How does a binder grip a surface that sets acidic side chains right beside greasy ones? Carboxylates are costly to take out of water without a polar partner, while aromatic and aliphatic groups favor a close, nonpolar fit. A site formed by helices and loops of a phage ABA sandwich domain-containing protein from Paenibacillus poses both problems, and the binder here is a nanobody. All structures and binding effects that follow come from computation, not from experiment.

The target sequence: MTQVQNMTDQQLNRALAVLMYNARVCGRDTDSRVVIMGDFGEYNTHPLTGGWRTAVWRATEEEAWADIPNYSGDPAASLEVQAAAIAKDVDAYLSNLFDETCDPDKPIWTSKVVGRMMTASHRERAMAAYQVLKDHTATGYA

The starting nanobody: QVQLVETGGGLVQPGGSLRLSCTASGFNFSTVHMTWYRQAPGKQRELVAVIRSRTDKANYTDSVRGRFTISRDNTKNMVYLQMNSLKPEDTAVYYCNVFFSDSWGQGTQVTVSS

Folding the sequences together gives this model.
């Protein structure tokens, strides 16, 4: 029942990487190593962390997934997903961010509410953004 | 484009009741919080109530808590404000809106007078 709030940071970051870049595990025929790829173009081997020369092929999927952006804990990554969510639907983003940051039983429209939202944690931003991006891609990533 | 049409206002005696309706279009209604504001002559527009998009939980300004009830119908893209035990100080133009939005309809006048 609890949705984004019950996700671990790793689960949230993986889900966001899928929504942002179609992140997926990619292998190669010469060994069992893997890397996470995204939709930056076919010429980049590690599009989530930089150019193709910075790609690090990992022994396991778990290790490869650790290379994705830390949307829930890194300032720049959290703002990237915020910007993407705002571009899709700013009204939905602000509704979600209010839910993640503010007590629903307290008065709304005070400077304290606005201030609290403007000082949201990286995870709070990532959670609010996730709900927007998930809703706009429809279920299933058709 | 966002469109909001408020209806249901009127003249009522103190202690009376009114039900306001808001028809919304031009956005994804089910994903946003919806609000009612009011503006009395010569005063700033003030928030009256908020209804959340995912839980339908509501919050109210202190002066109306216990007397007003906000509700929504996502299948009809409508928001309602049931106003009971009306007082002269509730006299205002009432507006619905999307949470944090600056798109406004014409509003509906509520006048509470003996």
């Amino acid at each position: 029942m609890t949705q984004v709030q019950n996700m671990t940071d790793q689960q949230l970051n993986r889900a966001l990487a899928v929504l942002m870049y179609n992140a997926r595990v990619c292998g190669r025929d010469t060994d069992s190593r893997v890397v996470i790829m995204g939709d930056f173009g076919e010429y980049n081997t590690h599009p989530l962390t930089g150019g193709w020369r910075t790609a690090v092929w990992r022994a396991t999927e778990e290790e490869a997934w650790a290379d994705i952006p830390n949307y829930s804990g890194d300032p720049a990554a959290s703002l990237e997903v915020q910007a993407a969510a705002i571009a899709k639907d700013v009204d939905a983003y602000l509704s979600n961010l209010f839910d993640e940051t503010c007590d629903p039983d307290k008065p709304i429209w005070t400077s304290k509410v606005v201030g609290r939202m403007m000082t949201a944690s990286h995870r709070e931003r990532a959670m609010a953004a996730y709900q927007v991006l998930k809703d706009h891609t429809a279920t299933g990533y058709a | 484009q966002v469109q909001l049409v408020e209806t249901g206002g009127g003249l009522v005696q103190p202690g009376g009741s009114l039900r306001l309706s808001c028809t919304a279009s031009g956005f994804n209604f089910s994903t946003v919080h919806m609000t009612w504001y009011r503006q009395a002559p010569g005063k700033q527009r003030e928030l009256v109530a908020v209804i959340r998009s995912r839980t339908d939980k509501a919050n109210y300004t202190d002066s109306v808590r216990g007397r007003f009830t906000i509700s929504r119908d996502n299948t009809k893209n409508m928001v309602y404000l049931q106003m009971n035990s009306l007082k002269p100080e509730d006299t205002a133009v009432y507006y619905c809106n999307v949470f944090f939005s600056d798109s406004w309809g014409q509003g509906t006048q509520v006048t509470v007078s003996s």

Numbering runs sequentially along each chain, with no antibody scheme. Each trial makes several swaps in the working design, the best one so far, so their effects are hard to separate.

Trial 1 swaps V to T at position 32 and H to F at position 33, and the nanobody is predicted to bind far more weakly. In CDR1, V32 rests against the target's D91 and A92, while H33 hydrogen bonds to its S95 and D99. The variant has no reliable modelled pose, but phenylalanine cannot make histidine's side-chain hydrogen bonds, a plausible cost.

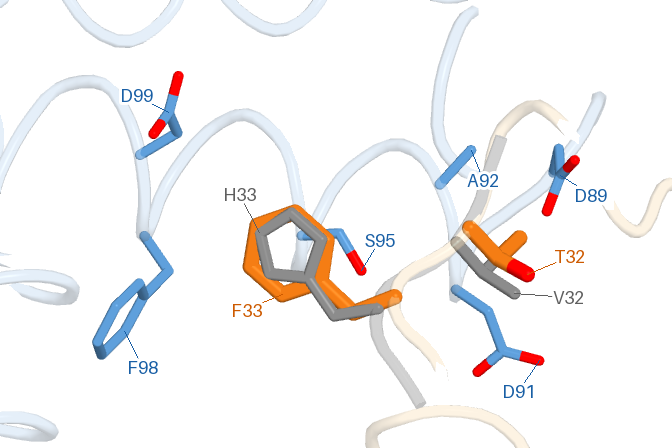
Positions 32 (V to T) and 33 (H to F) near the target's D91, A92, S95 and D99, with old side chains gray, new ones orange and target residues blue. Here and below, any dashes link polar atoms that lie close in one sampled model; some don't hold up in repeat predictions, and the text doesn't count them.

Trial 2 tries T to K at position 31 and V to T at position 98. Predicted affinity is lower. K31 forms a salt bridge with the target's D135, which threonine only grazed, and T98 in CDR3 adds a hydrogen bond to the target's D91. However, the binder's R54 loses its bond to Q131, and the new polar contacts may not repay the cost of shedding water.

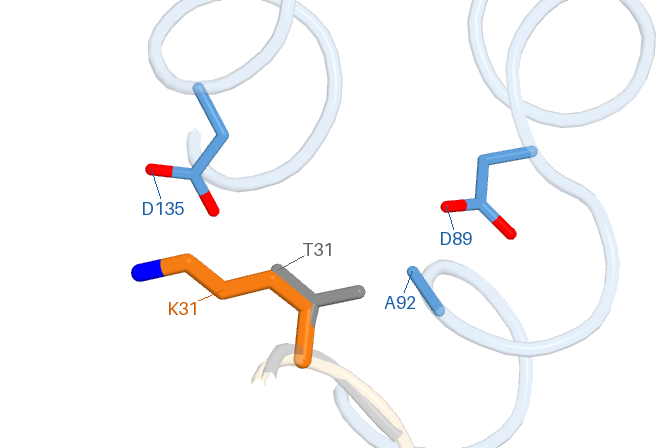
T to K at position 31, with the target's D89, A92 and D135.

In trial 3, N to T at position 59 and F to Y at position 99 are predicted to be deleterious. N59 in CDR2 hydrogen bonds to the target backbone at P104 and K106; threonine keeps only the P104 bond and leans on I108. The binder's F99 lies against the target's S95, F98 and W109, whereas tyrosine meets F98 and I108. Either rearrangement could loosen the fit.

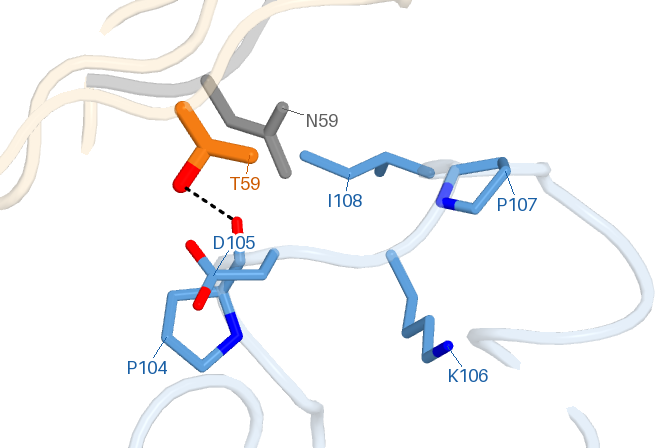
N to T at position 59, beside the target loop from P104 to I108.

Trial 4 combines N to G at position 59, V to I at position 98 and F to H at position 100. By the model, binding is less likely. Glycine gives up both bonds to the target backbone, while isoleucine still touches D91. F100 sits on the target's L94 and M117; histidine keeps L94, leaves M117, meets W109 and hydrogen bonds to D91. The whole pose shifts, making blame hard to assign.

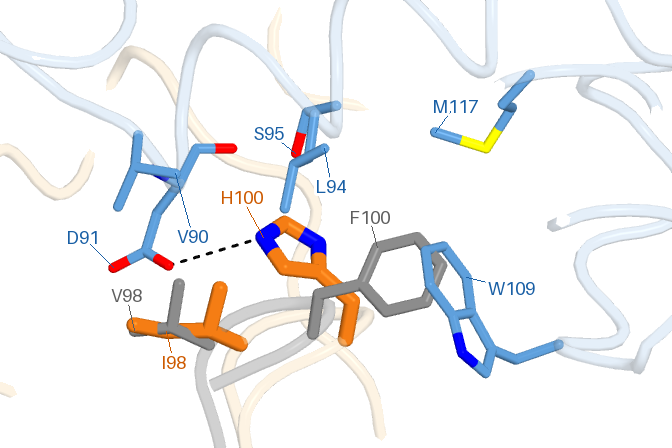
Positions 98 (V to I) and 100 (F to H), with the target's D91, L94, W109 and M117.

Trial 5 brings V to K at position 32, R to F at position 52 and F to T at position 99, and predicted affinity falls. The swaps remove R52's salt bridge with the target's D99 and the ring that lay against its F98 and W109. The model cannot place this variant with confidence, so any new contacts are unknown.

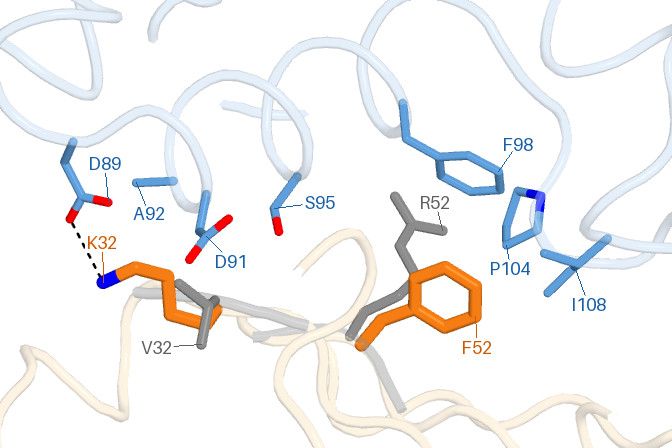
Positions 32 (V to K) and 52 (R to F), with the target's D91, A92 and P104.

With F to D at position 99 and F to V at position 100, trial 6 is far less likely to bind, by the model. No dependable pose emerges. Both CDR3 rings are gone, and putting a carboxylate where phenylalanine met the target's F98 and W109 is probably costly.

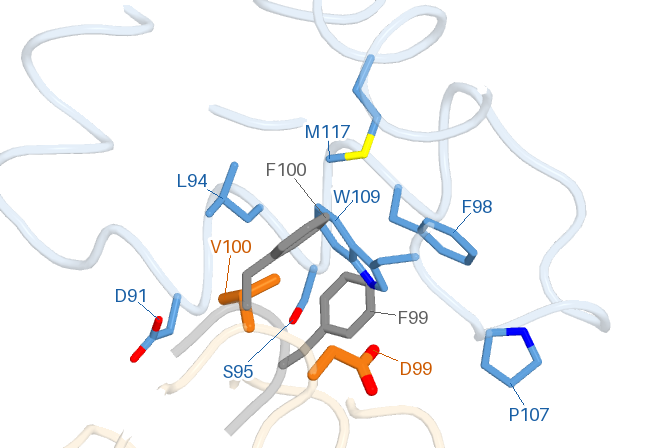
Positions 99 (F to D) and 100 (F to V), with the target's L94, F98, W109 and M117.

Trial 7 pairs R to Y at position 54 with F to L at position 99 and is predicted to bind more weakly. Arginine's hydrogen bonds to the target's N96 and Q131 give way to tyrosine's bond to D135 and packing against Q131. Leucine retains the target's F98 but not S95 or W109, suggesting that it fills this space less well.

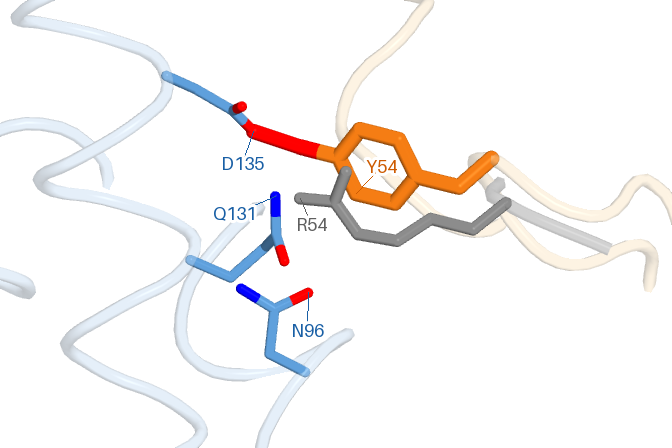
R to Y at position 54, with the target's N96, Q131 and D135.

Trial 8 repeats R to Y at position 54, now with V to P at position 98. Predicted affinity drops sharply, and the pose is uncertain. Proline removes a backbone NH and restricts the chain just before the binder's F99 and F100, so it may misplace both rings.

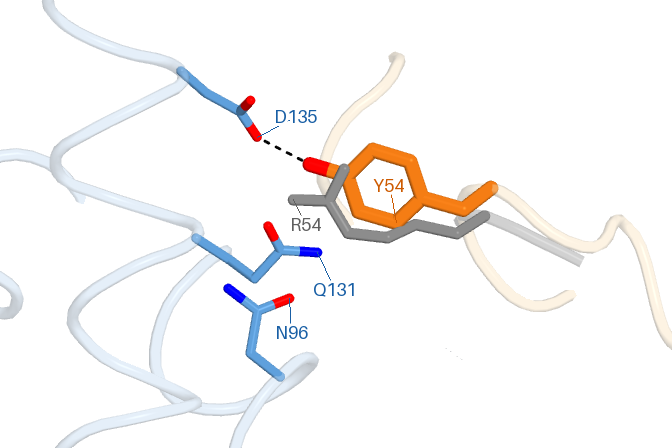
R to Y at position 54 again, near the target's N96, Q131 and D135.

The swaps in trial 9, V to K at position 50 and F to Q at position 99, are predicted to be strongly deleterious. V50 in CDR2 normally touches the target's I108. There is no trustworthy pose to inspect, but both swaps aim polar groups at hydrophobic surface.

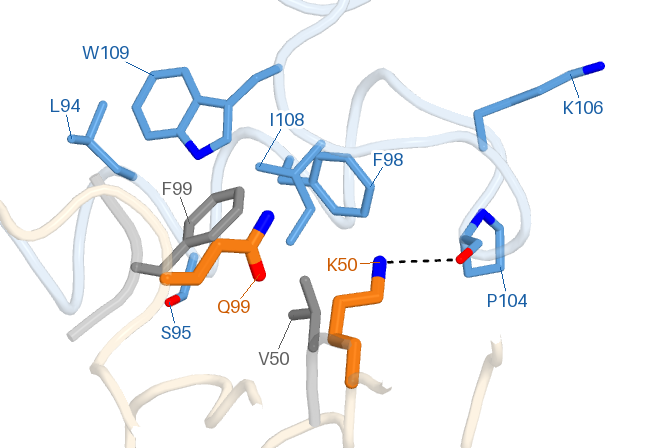
Positions 50 (V to K) and 99 (F to Q), with the target's F98, I108 and W109.

Trial 10 makes V to K at position 32 and R to K at position 54, and the model expects weaker binding. K32 keeps valine's contacts and adds a salt bridge to the target's D89. K54 merely brushes N96 and Q131, so charge alone seems not to replace arginine's branched hydrogen-bond donor.

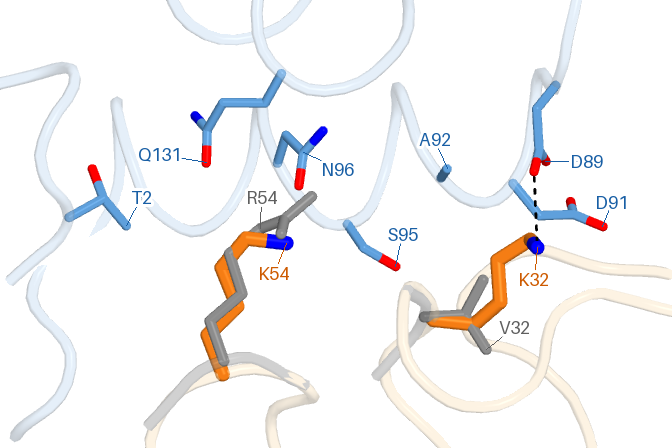
Positions 32 (V to K) and 54 (R to K), with the target's D89, D91, N96 and Q131.

For trial 11, with V to Q at position 50 and S to L at position 101, predicted affinity is much lower. The binding geometry is unresolved. Glutamine would bring an amide to the target's I108, and leucine would put a greasy group where serine skims D91; both look mismatched.

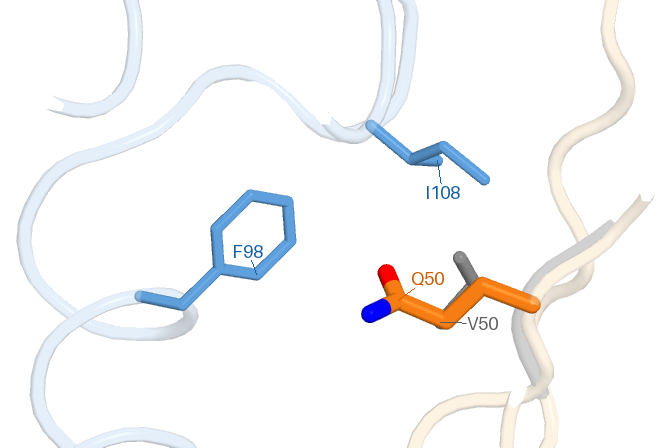
V to Q at position 50, with the target's F98 and I108.

Trial 12 takes N to D at position 28, V to K at position 32 and R to K at position 54. It is predicted to bind more weakly. D28 reaches the target's Y141, while K32 and K54 form salt bridges with D89 and D135. The bonds to N96 and Q131 are again missing, which may outweigh these gains.

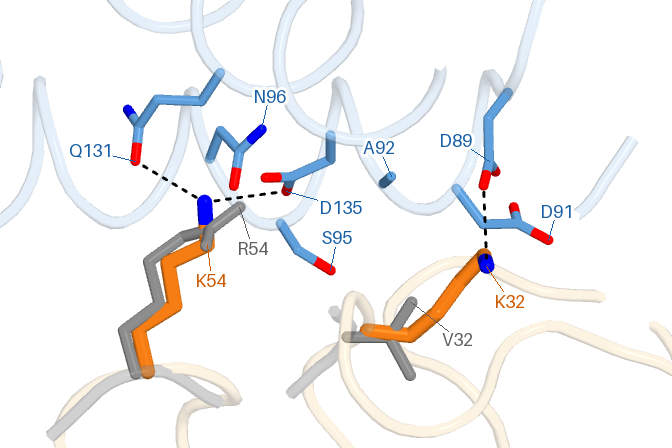
Positions 32 (V to K) and 54 (R to K), with the target's D89, N96, Q131 and D135.

Trial 13 swaps N to F at position 28 and R to L at position 52, and the nanobody is predicted to bind more tightly. Asparagine had no lasting contact, whereas F28 settles against the target's H136. L52 keeps the contact with P104 but gives up the salt bridge to D99, and the binder's K57 gains one with D105. Added nonpolar contact may be what helps. Both swaps enter the working design.

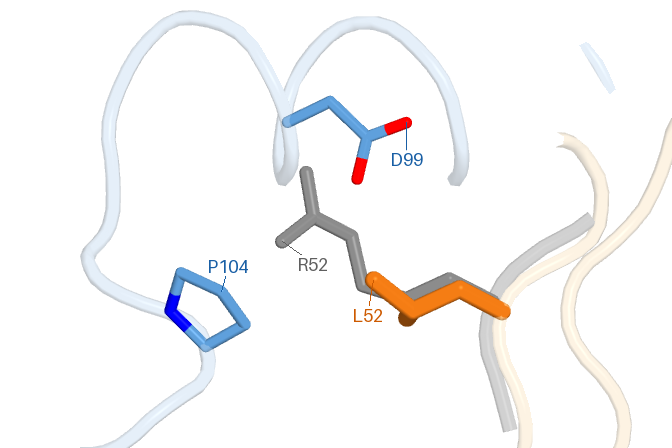
R to L at position 52, with the target's D99 and P104.

In trial 14, F to L at position 28 and S to K at position 101 raise predicted affinity. L28 touches the target's T139 and Y141 as well as H136. K101 turns serine's glancing contact with D91 into a salt bridge, a natural match for that acid. Both carry forward.

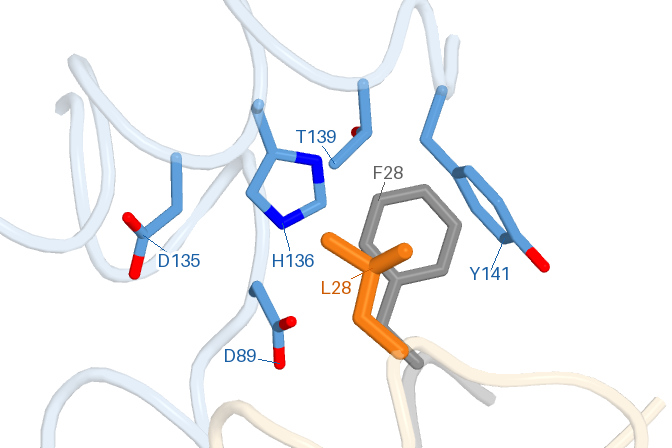
F to L at position 28, with the target's H136, T139 and Y141.

Trial 15 makes L to F at position 28, T to I at position 31 and D to G at position 56. Together they are predicted to be beneficial. F28 holds leucine's three partners, and I31 adds the target's A92 to threonine's contact with D135. The framework's Y37 now packs against and hydrogen bonds to the target's W109. Position 56 has no stable contact either way, so contacts leave its role unexplained. All three join the working design.

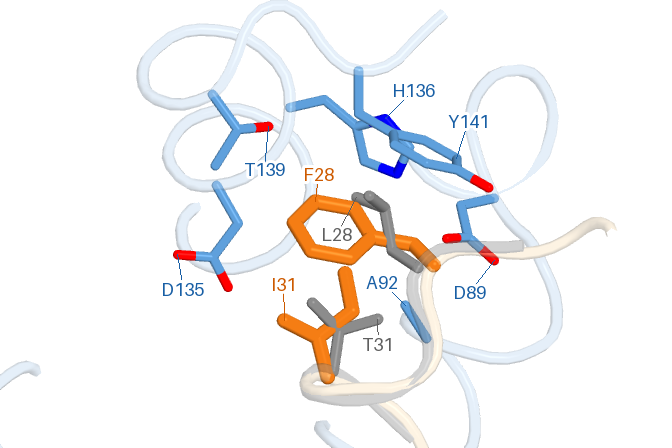
Positions 28 (L to F) and 31 (T to I), with the target's A92, D135, H136, T139 and Y141.

Trial 16 tries I to S at position 31, V to L at position 32 and H to N at position 33. Binding is predicted to be far weaker. L32 and N33 preserve their predecessors' contacts, but S31 only skims the target's A92 and D135. The binder's Y37 and F99 both lose W109, hinting that changes in CDR1 can unseat distant packing.

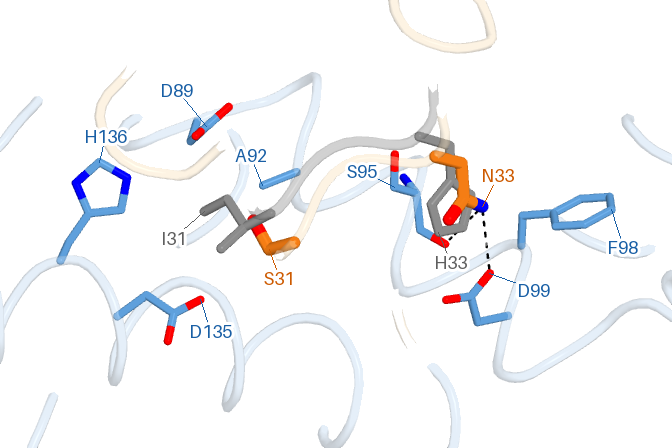
Positions 31 (I to S) and 33 (H to N), with the target's A92, S95, D99 and D135.

With F to Y at position 27, V to T at position 50 and V to M at position 98, trial 17 has much lower predicted affinity. Y27 gains a hydrogen bond to the target's D89, and M98 still touches D91. But T50 lets go of I108, F28 of H136 and Y37 of W109, and this lost packing probably dominates.

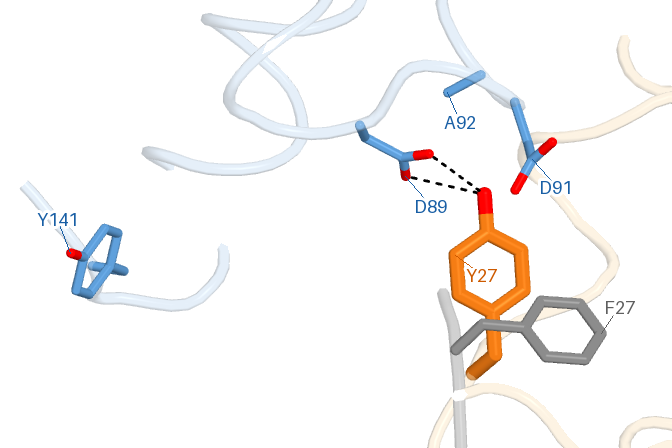
F to Y at position 27, with the target's D89, D91 and Y141.

Trial 18 swaps G to H at position 26 and V to I at position 98, and is less likely to bind, by the model. H26 makes new hydrogen bonds to the target's D89 and D91, and I98 keeps valine's contact with D91. These contacts do not explain the decline.

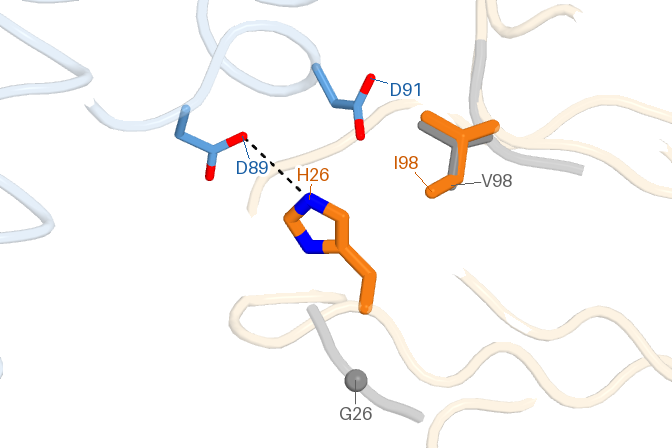
Positions 26 (G to H) and 98 (V to I), with the target's D89 and D91.

The best design overall comes from trial 15. It differs from the start by F28, I31, L52, G56 and K101, has a confidently modelled interface, and is predicted to bind far more tightly.

The final sequence: QVQLVETGGGLVQPGGSLRLSCTASGFFFSIVHMTWYRQAPGKQRELVAVILSRTGKANYTDSVRGRFTISRDNTKNMVYLQMNSLKPEDTAVYYCNVFFKDSWGQGTQVTVSS

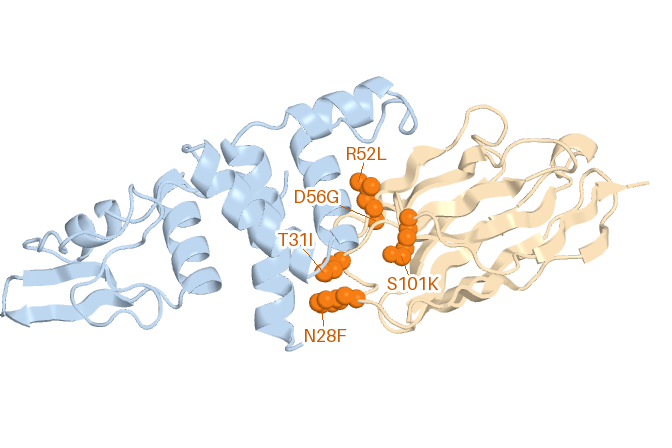
The final complex, with the target pale blue, the binder pale orange and side chains that differ from the start as orange spheres.

For this target, the predictions favor a hydrophobic center: phenylalanines at binder positions 99 and 100, supported by Y37, L47 and V50, covering the target's L94, F98, I108, W109 and M117. They also favor nonpolar side chains around it, with F or L at 28 against H136, T139 and Y141, I31 and V32 against A92, V98 against D91, and L52 against P104.

The favored polar groups have specific partners. The binder's H33 meets S95 and D99, R54 meets N96, Q131 and D135, N59 holds the loop backbone, and K57 and K101 pair with D105 and D91. Although no swap was tested alone, the predictions argue against polar residues at 50, replacing F99, F100 or R54, proline at 98, and assuming that every extra bond to an aspartate will help.